# Designing a nanobody against a BrnT family toxin

Exposed aromatic rings, charged side chains and strand backbone lie close together at this site on a bacterial BrnT family toxin. A nanobody must cover the greasy parts without leaving nearby polar groups short of partners. Every structure and binding effect here is computed, and none is measured.

Target sequence: MQVEFDPAKDVRNIARHGVSWHSAAQFDWSSALEREDDRYDYGHRRFVALGLIAERVHVLVFTPGSHDGAVRVISLRRAEPHEARFYLGQI

Starting nanobody: QVQLQESGGGLVQAGGSLRLSCAASGRTDSINPMGWFRQAPGKEREFVTAIRFIPDVANYADSVKGRFTISRDNAKNTAYLQMNSLKPEDTAVYYCAGGGAFRRYREEDFDYWGQGTQVTVSS

Predicted starting complex, target first:
Amino acid sequence: MQVEFDPAKDVRNIARHGVSWHSAAQFDWSSALEREDDRYDYGHRRFVALGLIAERVHVLVFTPGSHDGAVRVISLRRAEPHEARFYLGQI
Amino acid sequence: QVQLQESGGGLVQAGGSLRLSCAASGRTDSINPMGWFRQAPGKEREFVTAIRFIPDVANYADSVKGRFTISRDNAKNTAYLQMNSLKPEDTAVYYCAGGGAFRRYREEDFDYWGQGTQVTVSS
Repeated sequence: MQVEFDPAKDVRNIARHGVSWHSAAQFDWSSALEREDDRYDYGHRRFVALGLIAERVHVLVFTPGSHDGAVRVISLRRAEPHEARFYLGQI
Repeated sequence: QVQLQESGGGLVQAGGSLRLSCAASGRTDSINPMGWFRQAPGKEREFVTAIRFIPDVANYADSVKGRFTISRDNAKNTAYLQMNSLKPEDTAVYYCAGGGAFRRYREEDFDYWGQGTQVTVSS
């Protein structure tokens, strides 16, 4: 799976949250929970997924990338405790 | 007004193959995910498979893994289910399902449903 993102935003996210968006390539889609986020007109389709990276629940916000099947990261962070509990309760 | 229309069901001998189609209408962009459930007489509807257009990932129930393959054609807003090595226990009404909530492919997690197509596998 190809992962795309703005490198400058990745640097800021690492500094703030300790999560590199390169790790989105390790996101476990087979067990992920996702939905489309259509609450606003973002000018593009936007999706939110809860899933595992290295056995930790993460929240990945993404959009279609530049090629078929590519994922462009909008946001990636570790899940808050209530989000992790929700995820674990669904699996 | 999204509508899903299944086609390709029918009667086939055990060990044979069928290909189901599910065409989506009522919107121009791809529905994510799209998939299939099935219901045998006297049983609950069960998940078979689903595919996302983004990322391009498919999930399968254990009972069909290795025999069934889901695929999609984004230009036609259509999903396909290739069913190989069919068994009598695969006999069911197959329902296309699409869209959905932030959940684990349960029946209540999908927004859109087709009317169903009968698949019958004779011994």

Numbering runs sequentially along each chain, without an antibody scheme. Mutations are always in the binder, and each design is built on and compared with the incumbent, the best so far.

## 1. N32→A + N59→Y

The predicted interaction between the target and this variant suffers badly. In CDR1, N32 hydrogen-bonds to target E34 and lies against target F47; in CDR2, N59 bonds to the backbone of target S30. Alanine cannot keep the first bond, and tyrosine may be too long for the second. The variant has no reliable pose, and the starting design remains the incumbent.

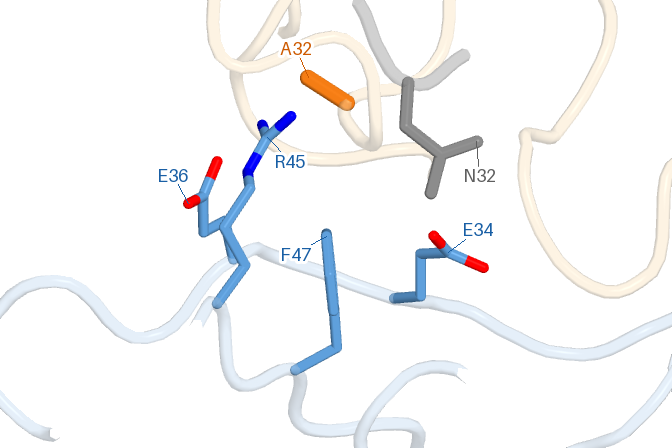
N32→A beside target E34, E36, R45 and F47, with the old side chain gray, the new orange and target residues blue. Each close-up shows one of several predicted models, with close polar atoms joined by dashes; a bond that most other predictions lack is treated as absent in the text.

## 2. R52→Q + P55→Y

With R52→Q + P55→Y, the binder is expected to bind far less tightly. In CDR2, R52 forms a salt bridge with target E34 and bonds to target A32's backbone, while P55 nestles against target M1, W29 and V71. Glutamine removes the charge and tyrosine adds bulk. Either could explain why no convincing placement emerges.

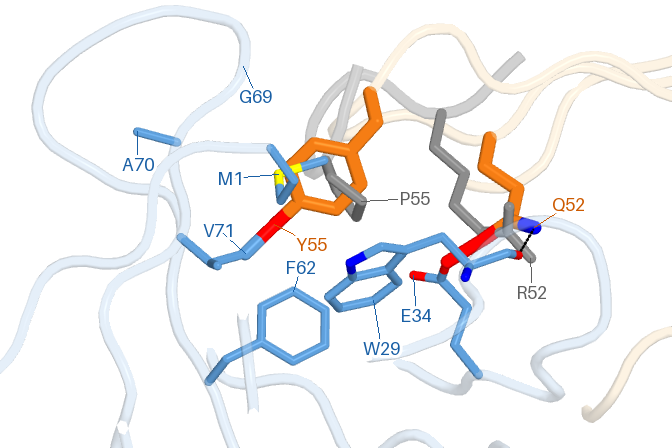
R52→Q and P55→Y near target M1, W29, E34 and V71.

## 3. R27→E + F102→W

Under R27→E + F102→W, predicted binding is essentially unaffected, so the incumbent stays. CDR1's R27 pairs with target E36 but sits near the like-charged target R45; glutamate makes no lasting contact. In CDR3, tryptophan retains phenylalanine's contacts with target L33, E34, R35, L50 and F86, loses V48 and A49, and adds a backbone-to-backbone hydrogen bond with E34.

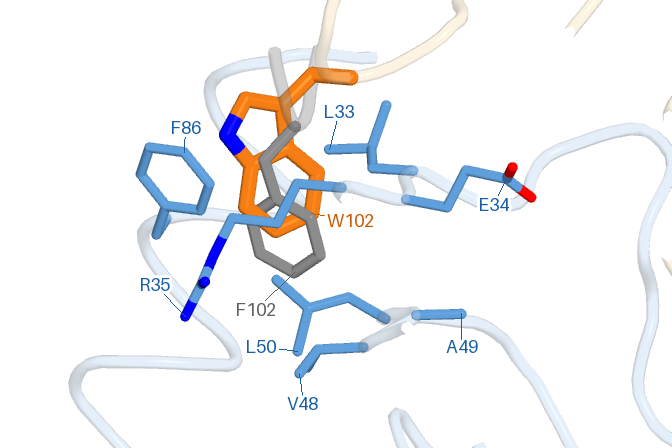
F102→W among target L33, E34, R35, L50 and F86.

## 4. R27→W + R103→Y

R27→W + R103→Y: no real change in predicted binding, and neither is kept. W27 gives up the salt bridge without finding another partner. CDR3's R103 only grazes the target, whereas tyrosine rests on target L33 and E34. CDR2 meanwhile loses contact with target P64 and V71. Two tolerated replacements suggest R27 is dispensable.

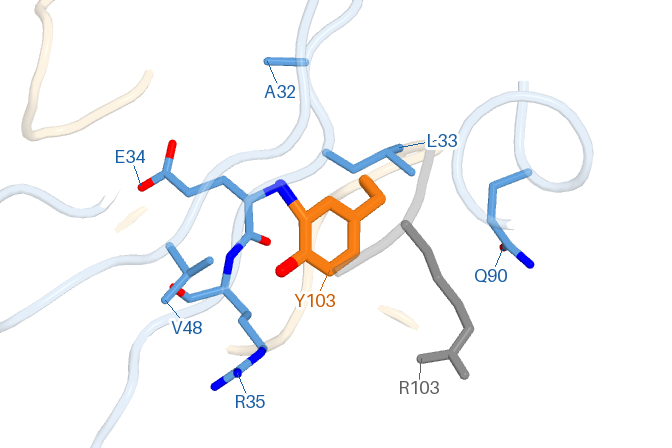
R103→Y beside target L33 and E34.

## 5. R52→G + F102→L

The modelled interaction between the target and this variant suffers. Glycine removes R52's salt bridge and side-chain hydrogen bonding, and leucine offers less surface than F102 to the target strand at L33–R35. The pose is too uncertain to show new contacts. Losing R52 is a plausible cause, though this pair cannot establish it.

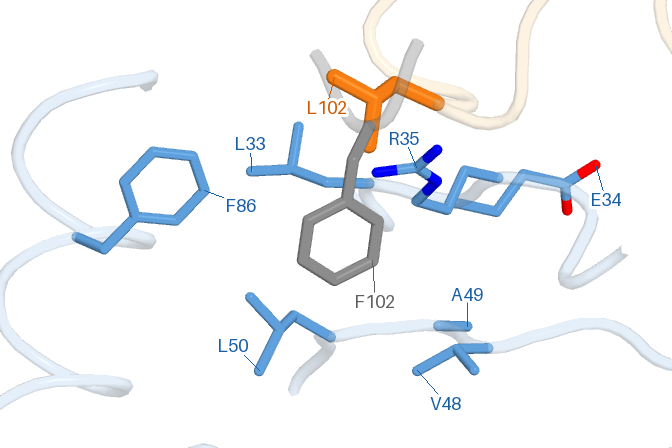
F102→L, laid onto the earlier design's pose, near target L33, E34, R35 and F86.

## 6. D29→Y + R104→Q

With D29→Y + R104→Q, the binder is expected to bind much less tightly. CDR1's D29 forms a salt bridge with target R45, despite the like-charged E36 nearby, and CDR3's R104 leans on target Q90 and I91. Both charges disappear, and the complex has no dependable geometry. Tyrosine may be a poor substitute for a small acid facing arginine.

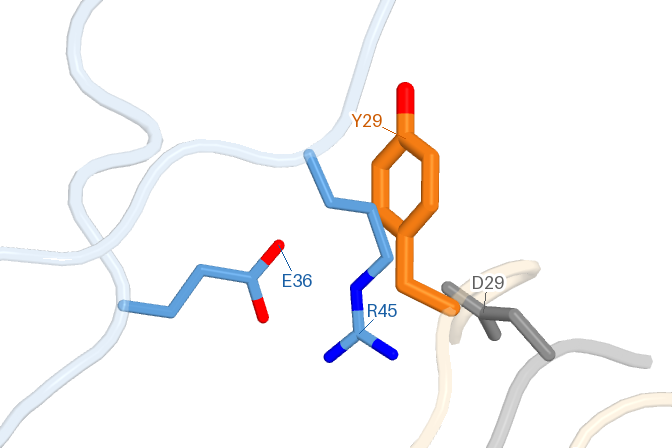
D29→Y beside target E36 and R45.

## 7. F102→L + R104→F

Under F102→L + R104→F, computed binding is about the same, and the incumbent stands. L102 touches only target R35, F104 has no persistent partner, and binder R103 gains a hydrogen bond to target Q90. F102's broad packing and R104's charge both seem expendable here, which shifts suspicion toward R52→G in design 5 and D29→Y in design 6.

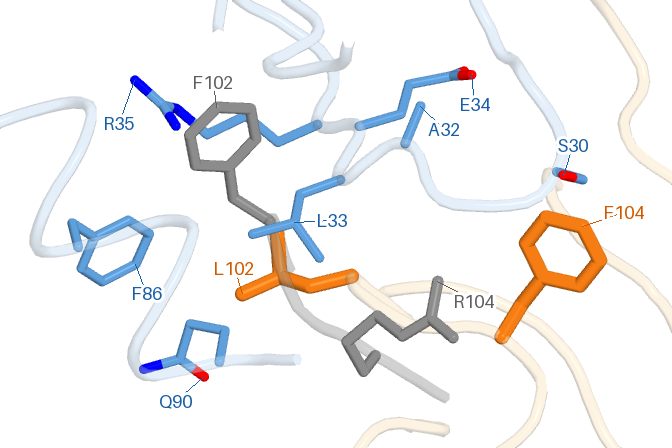
F102→L and R104→F near target L33, R35, F86 and Q90.

## 8. N32→G + F53→N

N32→G + F53→N: a worse binder, by prediction. Glycine drops the hydrogen bond to target E34. CDR2's F53 covers target R45, F47 and P64, a surface that small, polar asparagine probably covers poorly. Without a trustworthy pose, the two losses cannot be separated.

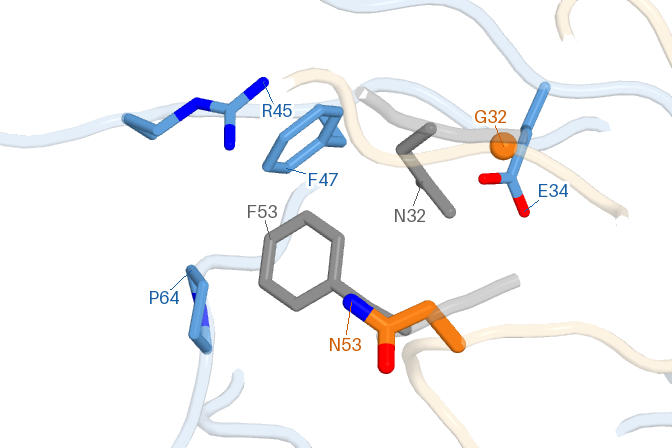
N32→G and F53→N near target E34, R45, F47 and P64.

## 9. S30→H + P55→V

The predicted interaction between the target and this variant benefits, making it the new incumbent. In CDR1, H30 keeps serine's backbone hydrogen bond to target R45. V55 retains only target W29 among proline's partners. Binder R52 gains packing on target A32, while binder F53 and I54 lose target P64 and V71, respectively. These contacts do not explain the gain.

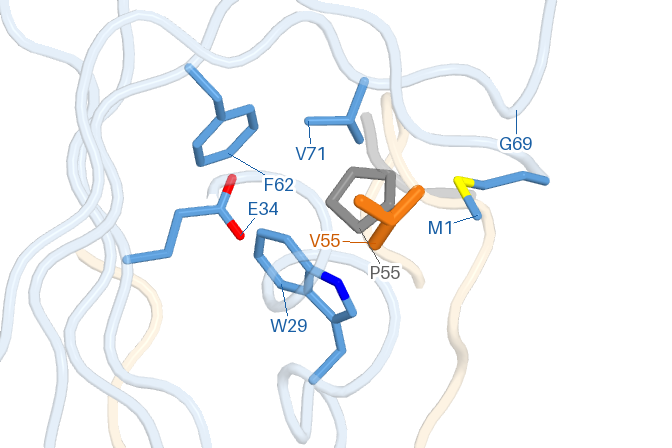
P55→V near target M1, W29, F62 and V71.

## 10. V57→E + R104→L

With V57→E + R104→L, the binder is expected to bind less tightly. CDR2's position 57 still touches target W29, but now sets a carboxylate against the ring, probably at a cost in lost hydration. Leucine forfeits R104's packing and its hydrogen bond to the backbone of target Q90. Binder N59 also loses its bond to target S30. The incumbent stays.

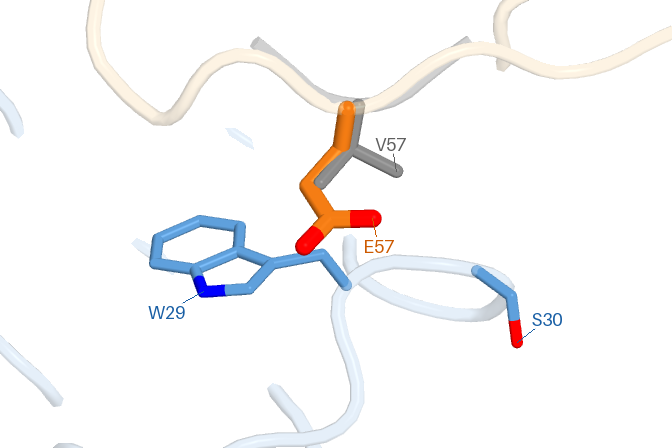
V57→E beside target W29 and S30.

## 11. A101→M + F102→I

Under A101→M + F102→I, predicted binding is better, and both carry forward. CDR3's A101 merely brushes target E34 and R35, whereas methionine packs against R35, plausibly along its hydrocarbon stem. I102 preserves the packing and backbone hydrogen bond that F102 makes with target E34 in the incumbent. Binder F53 regains target P64. Methionine's reach may help, but it is not tested alone.

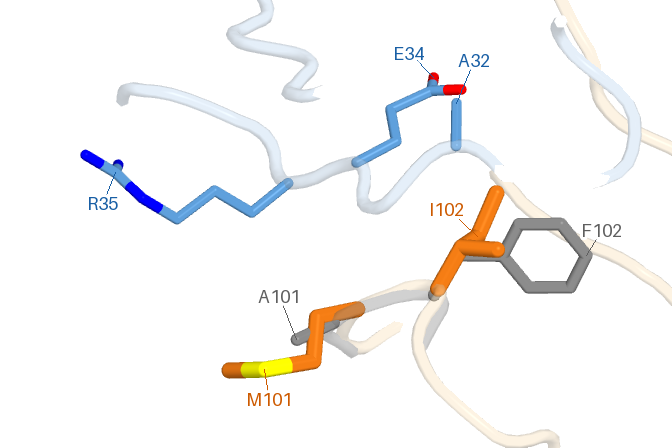
A101→M and F102→I beside target A32, E34 and R35.

## 12. G100→P

G100→P: a better binder in the model, and the new incumbent. Neither residue holds a contact with the target, so proline may work by stiffening CDR3 in a useful shape. The backbone bond to target R45 passes from binder H30 to D29. Binder V55 gains target F62 and N59 packs on target S30, while R52's packing on target W29 and F53's on target P64 are lost.

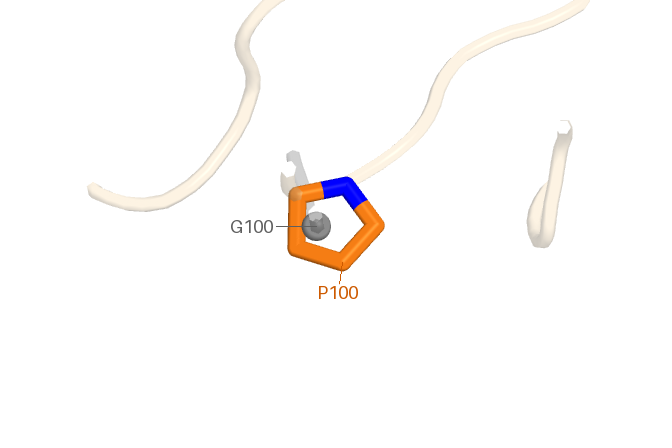
G100→P, with no target residue close enough to draw.

## 13. R52→Q + R104→Y

The computed interaction between the target and this variant suffers severely, leaving no credible pose. In the incumbent, R52 bonds to the backbones of target W29 and A32 and pairs with E34. R104 bonds to the backbones of target S31 and Y87 and packs on L33, Y87 and Q90. Neither replacement reproduces arginine's charged, many-donor tip. Every design lacking R52 has lost ground, though always with a second mutation.

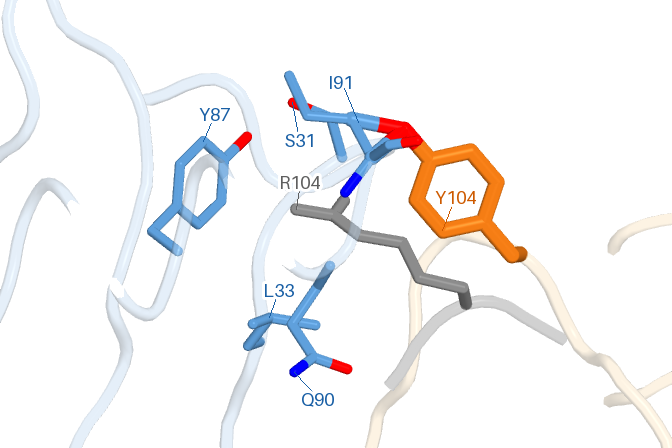
R104→Y among target S31, L33, Y87 and Q90.

## 14. H30→S + V55→P

With H30→S + V55→P, the binder is expected to bind far less tightly. H30 only skims target E36 and R45, while V55 now contacts target M1, W29, F62 and V71. Restoring the starting residues leaves no reliable pose, perhaps because proline fits poorly once CDR3 has changed. The pair matters in this background, but its members remain unseparated.

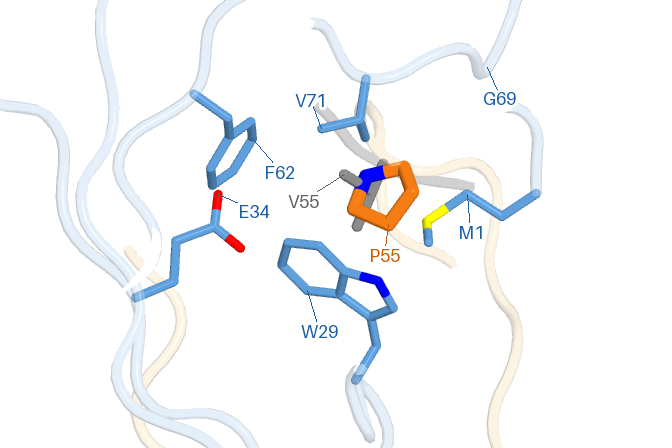
V55→P near target M1, W29, F62 and V71.

## 15. I54→T + R104→G

Under I54→T + R104→G, predicted binding is roughly unaffected, and the incumbent holds. In CDR2, threonine keeps isoleucine's contacts with target F47 and F62 and adds packing and a hydrogen bond to target E34. Glycine loses R104's network, just grazing target L33. Either threonine compensates or that network is worth little, which would further implicate R52→Q in design 13.

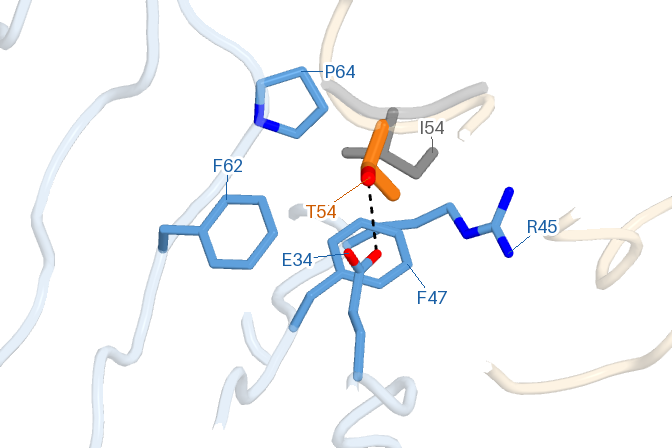
I54→T beside target E34, F47 and F62.

## 16. N32→K + N59→E

N32→K + N59→E: a much worse binder, by prediction, with no settled pose. Lysine might complement target E34, but it is far longer than the asparagine bonded there and could approach target R45. Glutamate cannot donate a hydrogen bond as N59 may to target S30's backbone. Fit plausibly matters more here than added charge.

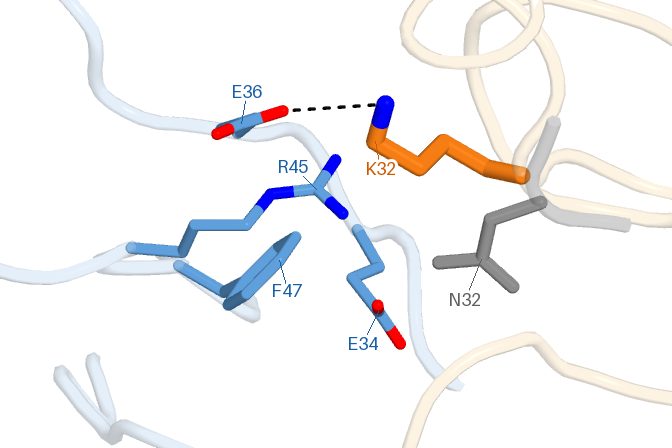
N32→K near target E34, E36, R45 and F47.

## The resulting nanobody

Design 12 is the best overall, carrying S30→H + P55→V + G100→P + A101→M + F102→I. Its predicted binding is far better than the start's, although confidence in the interface is only moderate.

Final sequence: QVQLQESGGGLVQAGGSLRLSCAASGRTDHINPMGWFRQAPGKEREFVTAIRFIVDVANYADSVKGRFTISRDNAKNTAYLQMNSLKPEDTAVYYCAGGPMIRRYREEDFDYWGQGTQVTVSS

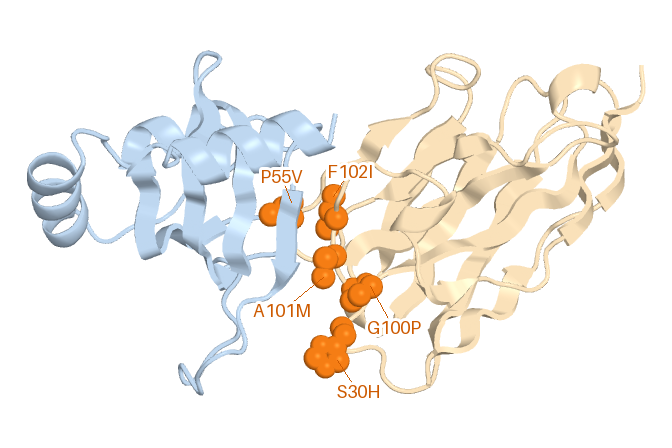
The final complex, with the target pale blue, the binder pale orange and side chains that differ from the start as orange spheres.

## What the target wants

The predictions favor polar partners around target E34: arginine at binder position 52, asparagine at 32 and a backbone hydrogen bond from 102. They also favor keeping binder D29 near target R45 and N59 against target S30, although all this evidence comes from paired mutations.

The target's W29, F47, F62 and V71 appear to suit compact side chains: valine at binder 55 and 57, and isoleucine or perhaps threonine at 54. Histidine at 30 is favored together with V55. In CDR3, the predictions favor proline at 100, the only isolated gain, and methionine at 101 paired with isoleucine at 102. Positions 27, 102 and 104 can tolerate substitution. Framework R72 forms a salt bridge with target D68, but is untested.

The modelled results argue against removing R52, replacing either asparagine, putting tyrosine at 29 or 55, shrinking F53 to a polar residue, or placing an acid against target W29.